# Editing a nanobody against GldH

The target is the gliding motility lipoprotein GldH from Bacteroidota: MAFILTSCDRNRVFDENKEIQNTVWNRHNIISFKVPVTDTLSINKIFVNIRHGGQYEKSNIYIFINIIDPSGNKLRDTVNCILADDKGKWYGSGLGDIFSCQILYKNNISFPHSGNYTFELEQAMRIDNLKNVEDVGIRVEKIK

The starting binder is a 112-residue nanobody: EVQLVESGGGLVQAGGSLRLSCVASGITIETNTMAWYRQPPGNERDWVATINEESIKYADSVKGRFTVSRDNAKNTLYLQMNSLEPEDTATYYCWDFKNFIWGQGTLVTVSS

Residues are numbered sequentially along each chain, not by an antibody scheme. Every structure and outcome here is computed, and nothing has been measured.

The site on GldH combines strands and loops. It includes the nonpolar I46, I67, L75, I109, F111 and P112, a largely polar stretch from D69 to K74, and the charged D77 and K106. The nanobody meets it with both CDR loops and framework residues.

## Step 1: F100→Y

F100, in the binder's CDR3, rests against the target's I46, I67, I109 and F111. In the F100→Y variant, the predicted interaction weakens. No reliable complex emerges, perhaps because the hydroxyl at the ring's tip finds no partner in this greasy patch.

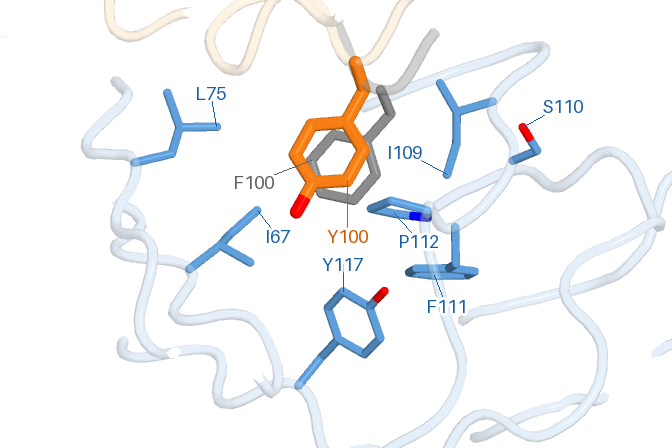
F100→Y near target I67, I109 and F111, with the old side chain gray, the new one orange and target residues blue. In every panel, a dashed line is a polar contact in that particular model; the description keeps to bonds found in a majority of the models.

## Step 2: K57→R

The binder's K57, in CDR2, only grazes target G72 and N73. With the starting design as the baseline, K57→R raises predicted affinity and is carried forward. Arginine hydrogen-bonds to N73 and the S71 backbone, probably because its guanidinium group can bridge two acceptors. Elsewhere, binder K98 gains a salt bridge with target D77.

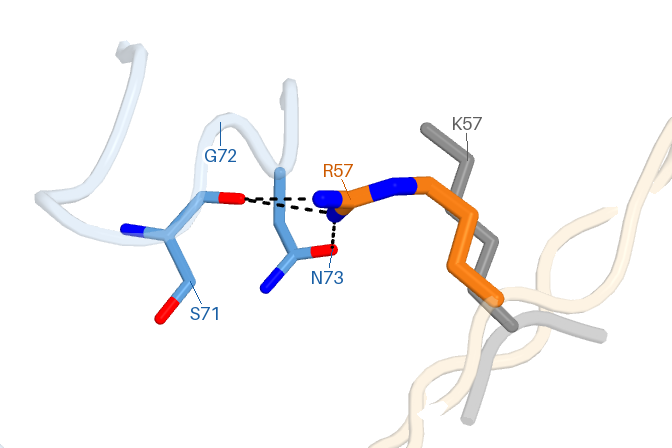
K57→R beside target S71, G72 and N73.

## Step 3: T33→A/T50→D

Binder T33, in CDR1, brushes target K74, while T50, in CDR2, lies against target N73 and hydrogen-bonds to it. The T33→A/T50→D variant is expected to lose much affinity. Its placement is uncertain, and either the smaller side chain or the new charge could be responsible.

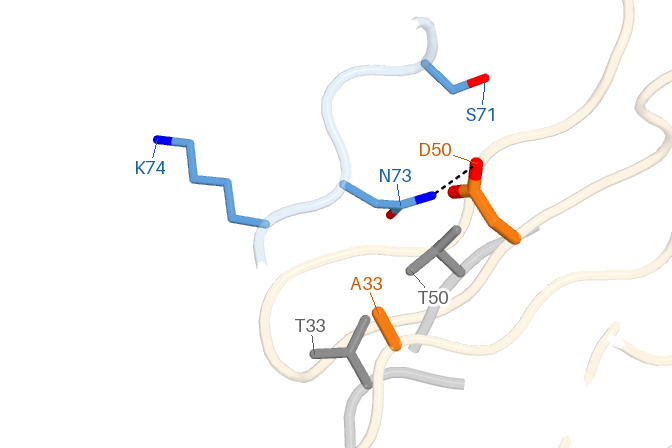
T33→A/T50→D near target S71, N73 and K74.

## Step 4: N52→S/R57→K

In the binder's CDR2, N52 makes no lasting target contact, and R57 bonds to target S71 and N73. N52→S/R57→K brings a predicted loss of affinity. S52 also stays clear, and lysine again just skims G72 and N73. Although binder R45 and W47 gain contact with target P112 and N73 respectively, the lost hydrogen bonds likely matter more, as step 2 suggests.

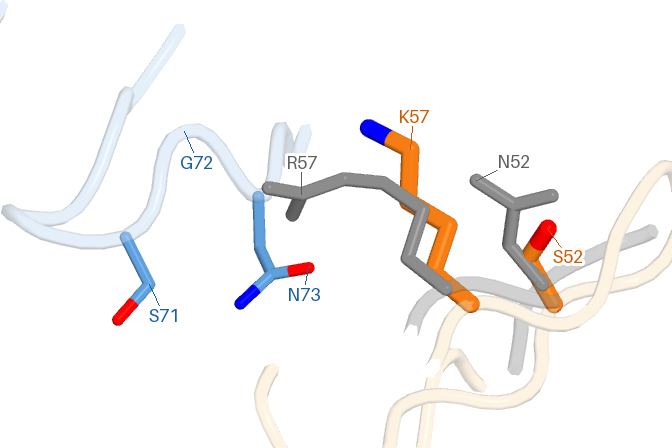
N52→S/R57→K with target S71, G72 and N73.

## Step 5: R57→D/F100→I

Binder R57 supplies those two hydrogen bonds, and F100 now contacts target I67, K106, I109 and F111. This variant's affinity is estimated to be far below that of the best design so far. No dependable pose results. Aspartate cannot donate arginine's hydrogen bonds and isoleucine lacks a broad ring, but their effects cannot be separated.

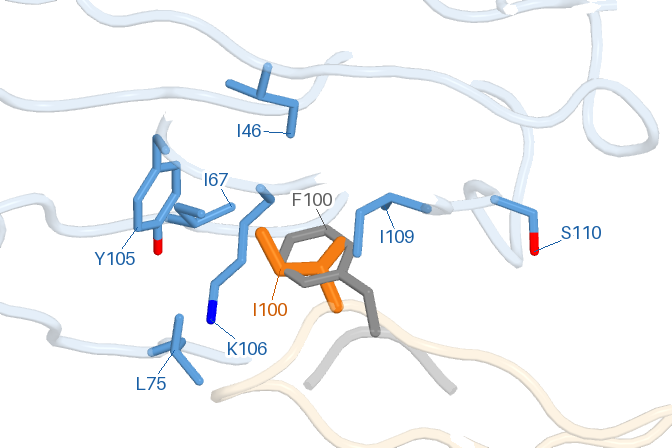
F100→I among target I46, I67, K106 and I109.

## Step 6: F100→H

This edit changes only binder F100, the ring against target I67, K106, I109 and F111. F100→H likely makes the nanobody a much looser binder. The model cannot settle on a pose; histidine is probably too small and polar for this patch.

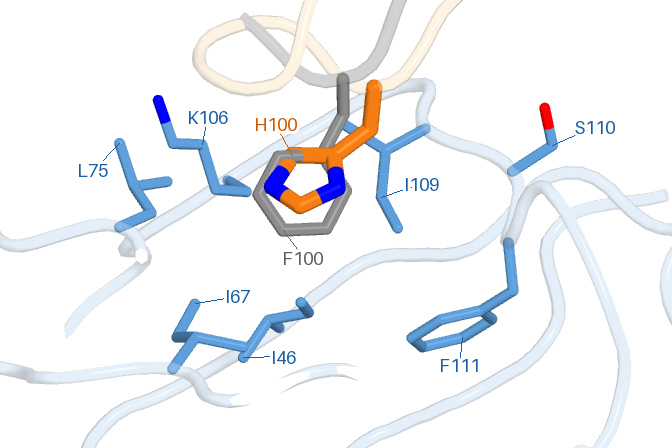
F100→H near target I67, I109 and F111.

## Step 7: T50→D/F97→L

Binder T50 bonds to target N73, and F97, in CDR3, covers target D69, N73 and L75. In the T50→D/F97→L variant, the predicted interaction is greatly weakened. The complex is poorly defined. Aspartate at 50, shared with step 3, is a suspect, but losing the aromatic ring could also matter.

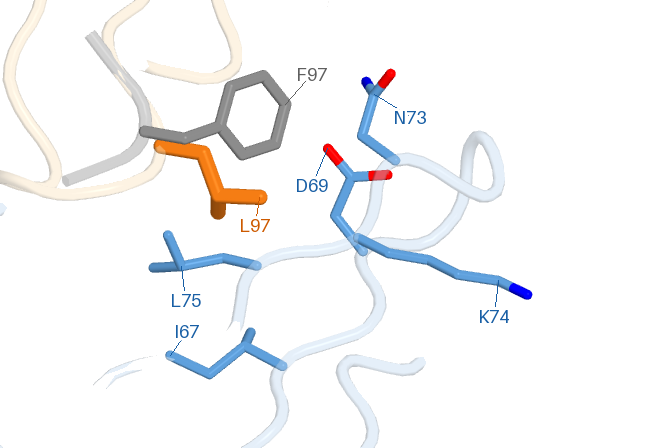
F97→L beside target D69, N73 and L75.

## Step 8: T50→V

Here binder T50, the partner of target N73, changes alone. Against the best design so far, T50→V lowers predicted affinity. No trustworthy pose is found. Valine keeps threonine's shape but replaces its hydroxyl with a methyl, which may sit badly against the polar amide of N73.

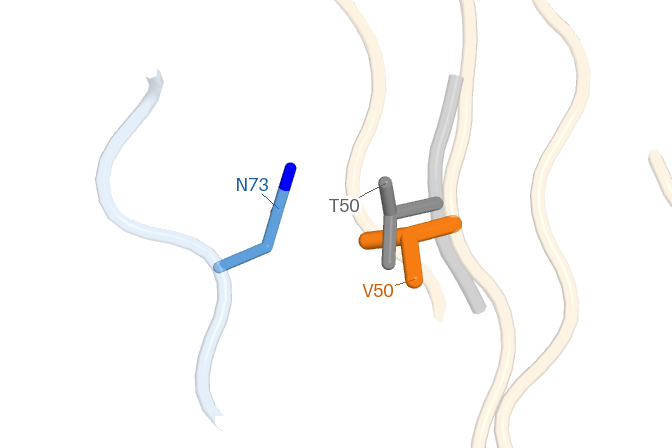
T50→V next to target N73.

## Step 9: T33→R

Binder T33 has only a glancing contact with target K74. The T33→R variant is expected to lose a great deal of affinity. Its docking is unresolved; a long, positive side chain may crowd the interface or repel K74.

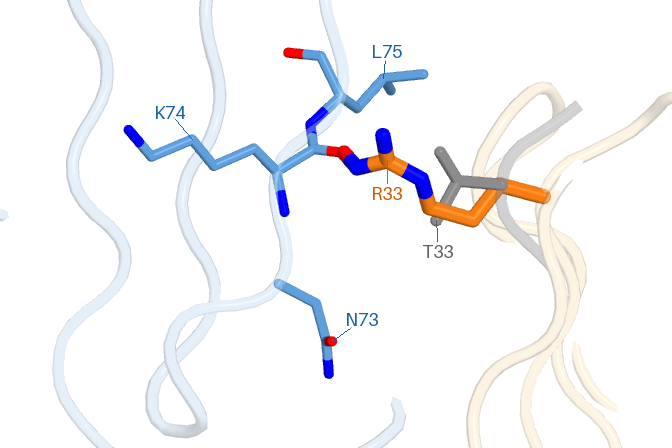
T33→R near target N73, K74 and L75.

## Step 10: R57→Y

Binder R57 links the target's S71 backbone and N73. For R57→Y, the prediction is an affinity loss. No clear binding arrangement appears, and a rigid ring with one hydroxyl presumably cannot reproduce arginine's two bonds.

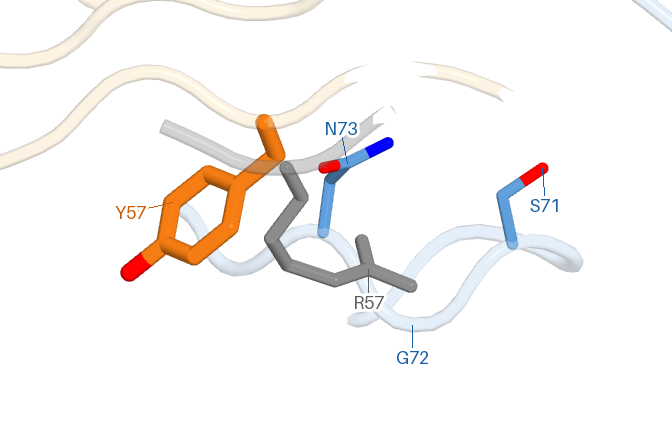
R57→Y beside target S71, G72 and N73.

## Step 11: T50→Q

Binder T50 sits directly against target N73, sharing a hydrogen bond. The T50→Q variant's affinity is estimated to be much lower than that of the best design so far. The pose is again uncertain. Glutamine can hydrogen-bond too, so its extra length is the likelier problem.

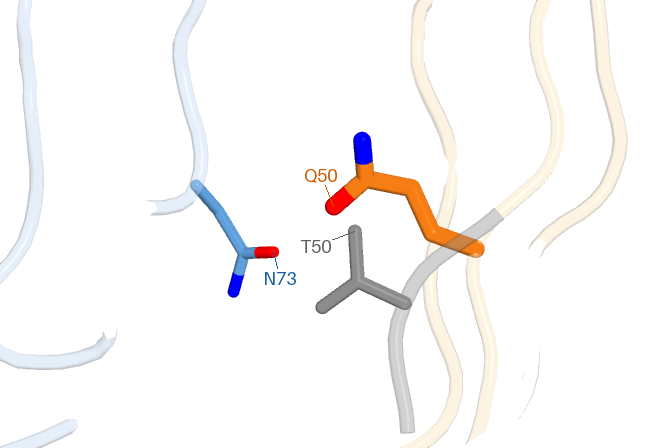
T50→Q next to target N73.

## Step 12: T33→V

Binder T33 still makes just its faint contact with target K74. T33→V likely makes the nanobody a tighter binder, and the edit is kept. Valine nestles against target L75, suggesting that a compact nonpolar group suits this spot. Binder W47 also gains contact with target N73, while the K98 salt bridge to target D77 drops out. The same swap thus fares oppositely at 33 and 50, plausibly because one faces a leucine and the other an amide.

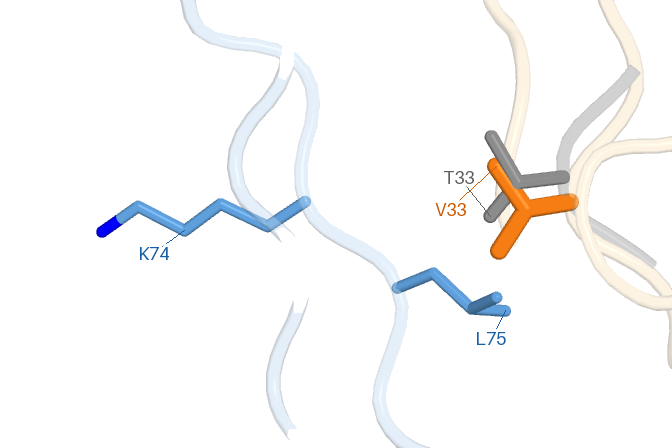
T33→V beside target K74 and L75.

## Step 13: F100→H

With V33 in place, binder F100 still lies against target I67, K106, I109 and F111. In this F100→H variant, the predicted interaction is sharply weakened. As in step 6, no convincing complex forms, so V33 does not appear to compensate for a small, polar ring.

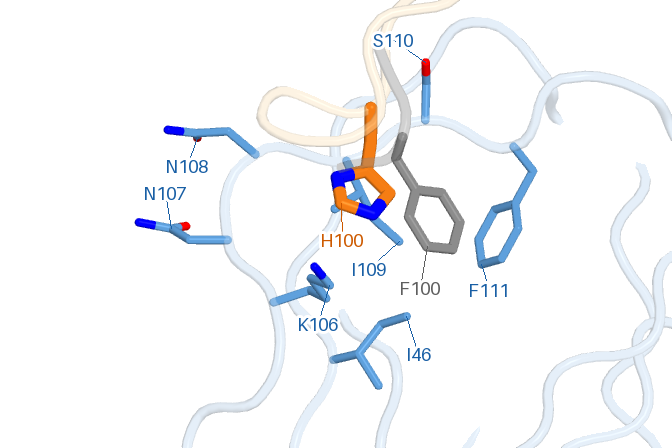
F100→H near target I46, K106, I109 and F111.

## Step 14: N99→D/F100→W

In the binder's CDR3, N99 lightly touches target K106 and I109, next to F100 on the nonpolar patch. Relative to the best design so far, N99→D/F100→W raises predicted affinity, and both edits are carried forward. D99 remains peripheral. W100 keeps K106, I109 and F111, gives up I67, and reaches I46 and P112, while binder F97 loses contact with target D69. The larger ring is a plausible cause, but D99 may also help through its charge near K106, and neither edit is tested alone.

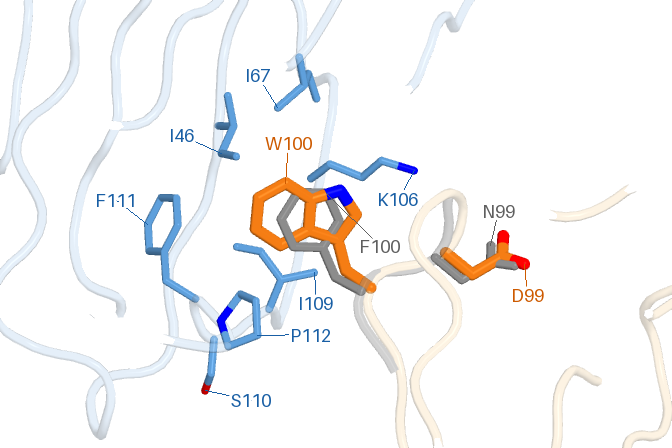
N99→D/F100→W among target I46, K106, I109, F111 and P112.

## Step 15: T50→A/K98→R

Binder T50 bonds to target N73. K98, in CDR3, again has its salt bridge with target D77, plus a backbone hydrogen bond to K106. The T50→A/K98→R variant is expected to roughly match the best design so far, and it is not adopted. Alanine hardly reaches N73; arginine keeps the backbone bond but trades the salt bridge for contact with L75. Neither lost interaction seems indispensable, although one edit could be offsetting the other.

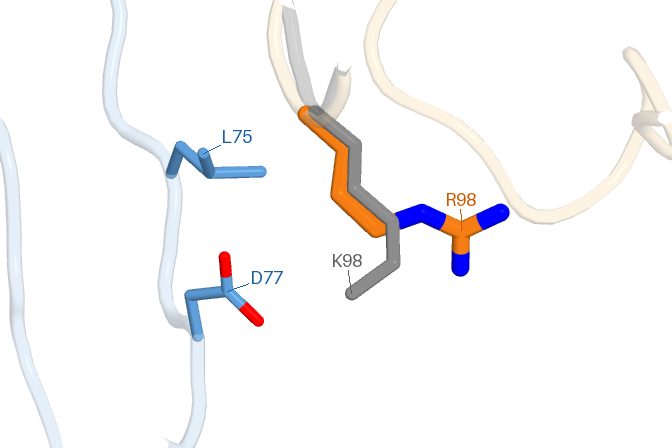
K98→R near target L75 and D77.

## Step 16: K98→W

Binder K98 pairs with target D77 and bonds through its backbone to K106. K98→W gives a large predicted loss of affinity. Tryptophan keeps the backbone bond and spreads over target L75, R76 and D77, but the salt bridge goes, as does a hydrogen bond from binder R45 to the target's T40 backbone. Since arginine is tolerated in step 15 without that bridge, the missing positive charge or the ring's bulk is the likelier cause.

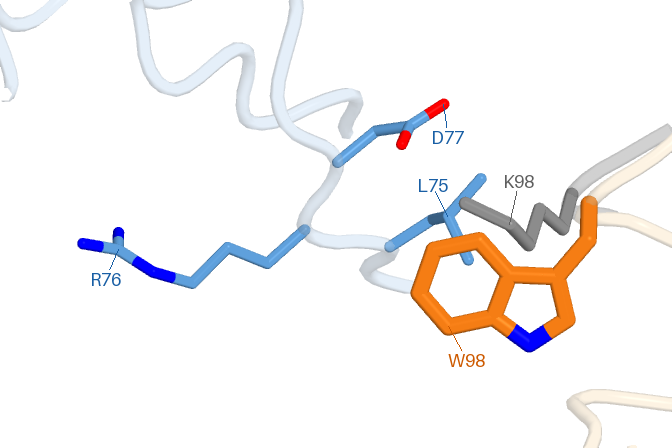
K98→W against target L75, R76 and D77.

## What GldH wants from a binder

The best design overall comes from step 14 and carries T33→V/K57→R/N99→D/F100→W. It has a confidently modelled interface and is predicted to bind far better than the start.

Its sequence is: EVQLVESGGGLVQAGGSLRLSCVASGITIETNVMAWYRQPPGNERDWVATINEESIRYADSVKGRFTVSRDNAKNTLYLQMNSLEPEDTATYYCWDFKDWIWGQGTLVTVSS

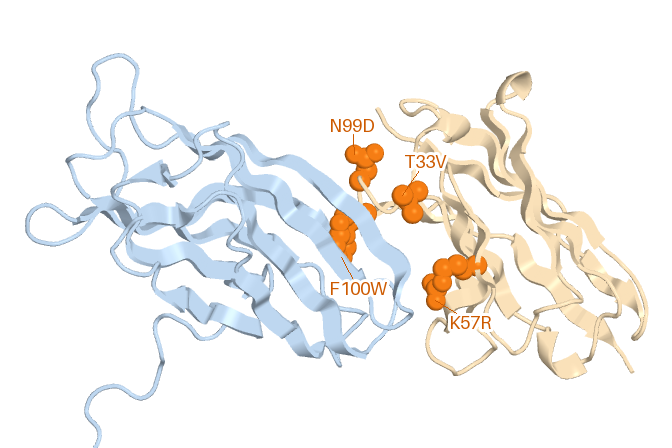
The final complex, with the target pale blue, the binder pale orange and the side chains that differ from the start as orange spheres.

The predictions favor a large, mostly nonpolar aromatic at binder position 100, covering target I46, I109, F111 and P112. Tryptophan, paired with D99, fares best, while tyrosine and histidine are disfavored. Around target S71 and N73, they favor arginine at 57 over lysine or tyrosine, and a small residue at 50. Threonine serves there and alanine is tolerated alongside R98, but valine, glutamine and both aspartate-containing variants do worse.

Beside target L75, they favor compact, nonpolar valine at 33 and disfavor arginine. F97, which covers N73 and L75, is worth keeping, though it is never changed alone. Near target D77, position 98 appears to want a flexible positive side chain rather than a bulky ring.

The remaining contacts are never edited, so their preferences are untested. Binder Y37, W95 and W102 surround target P112, W47 lies against S71 and N73, E44 hydrogen-bonds to S114, and R45 bonds to the backbones of T40 and P112.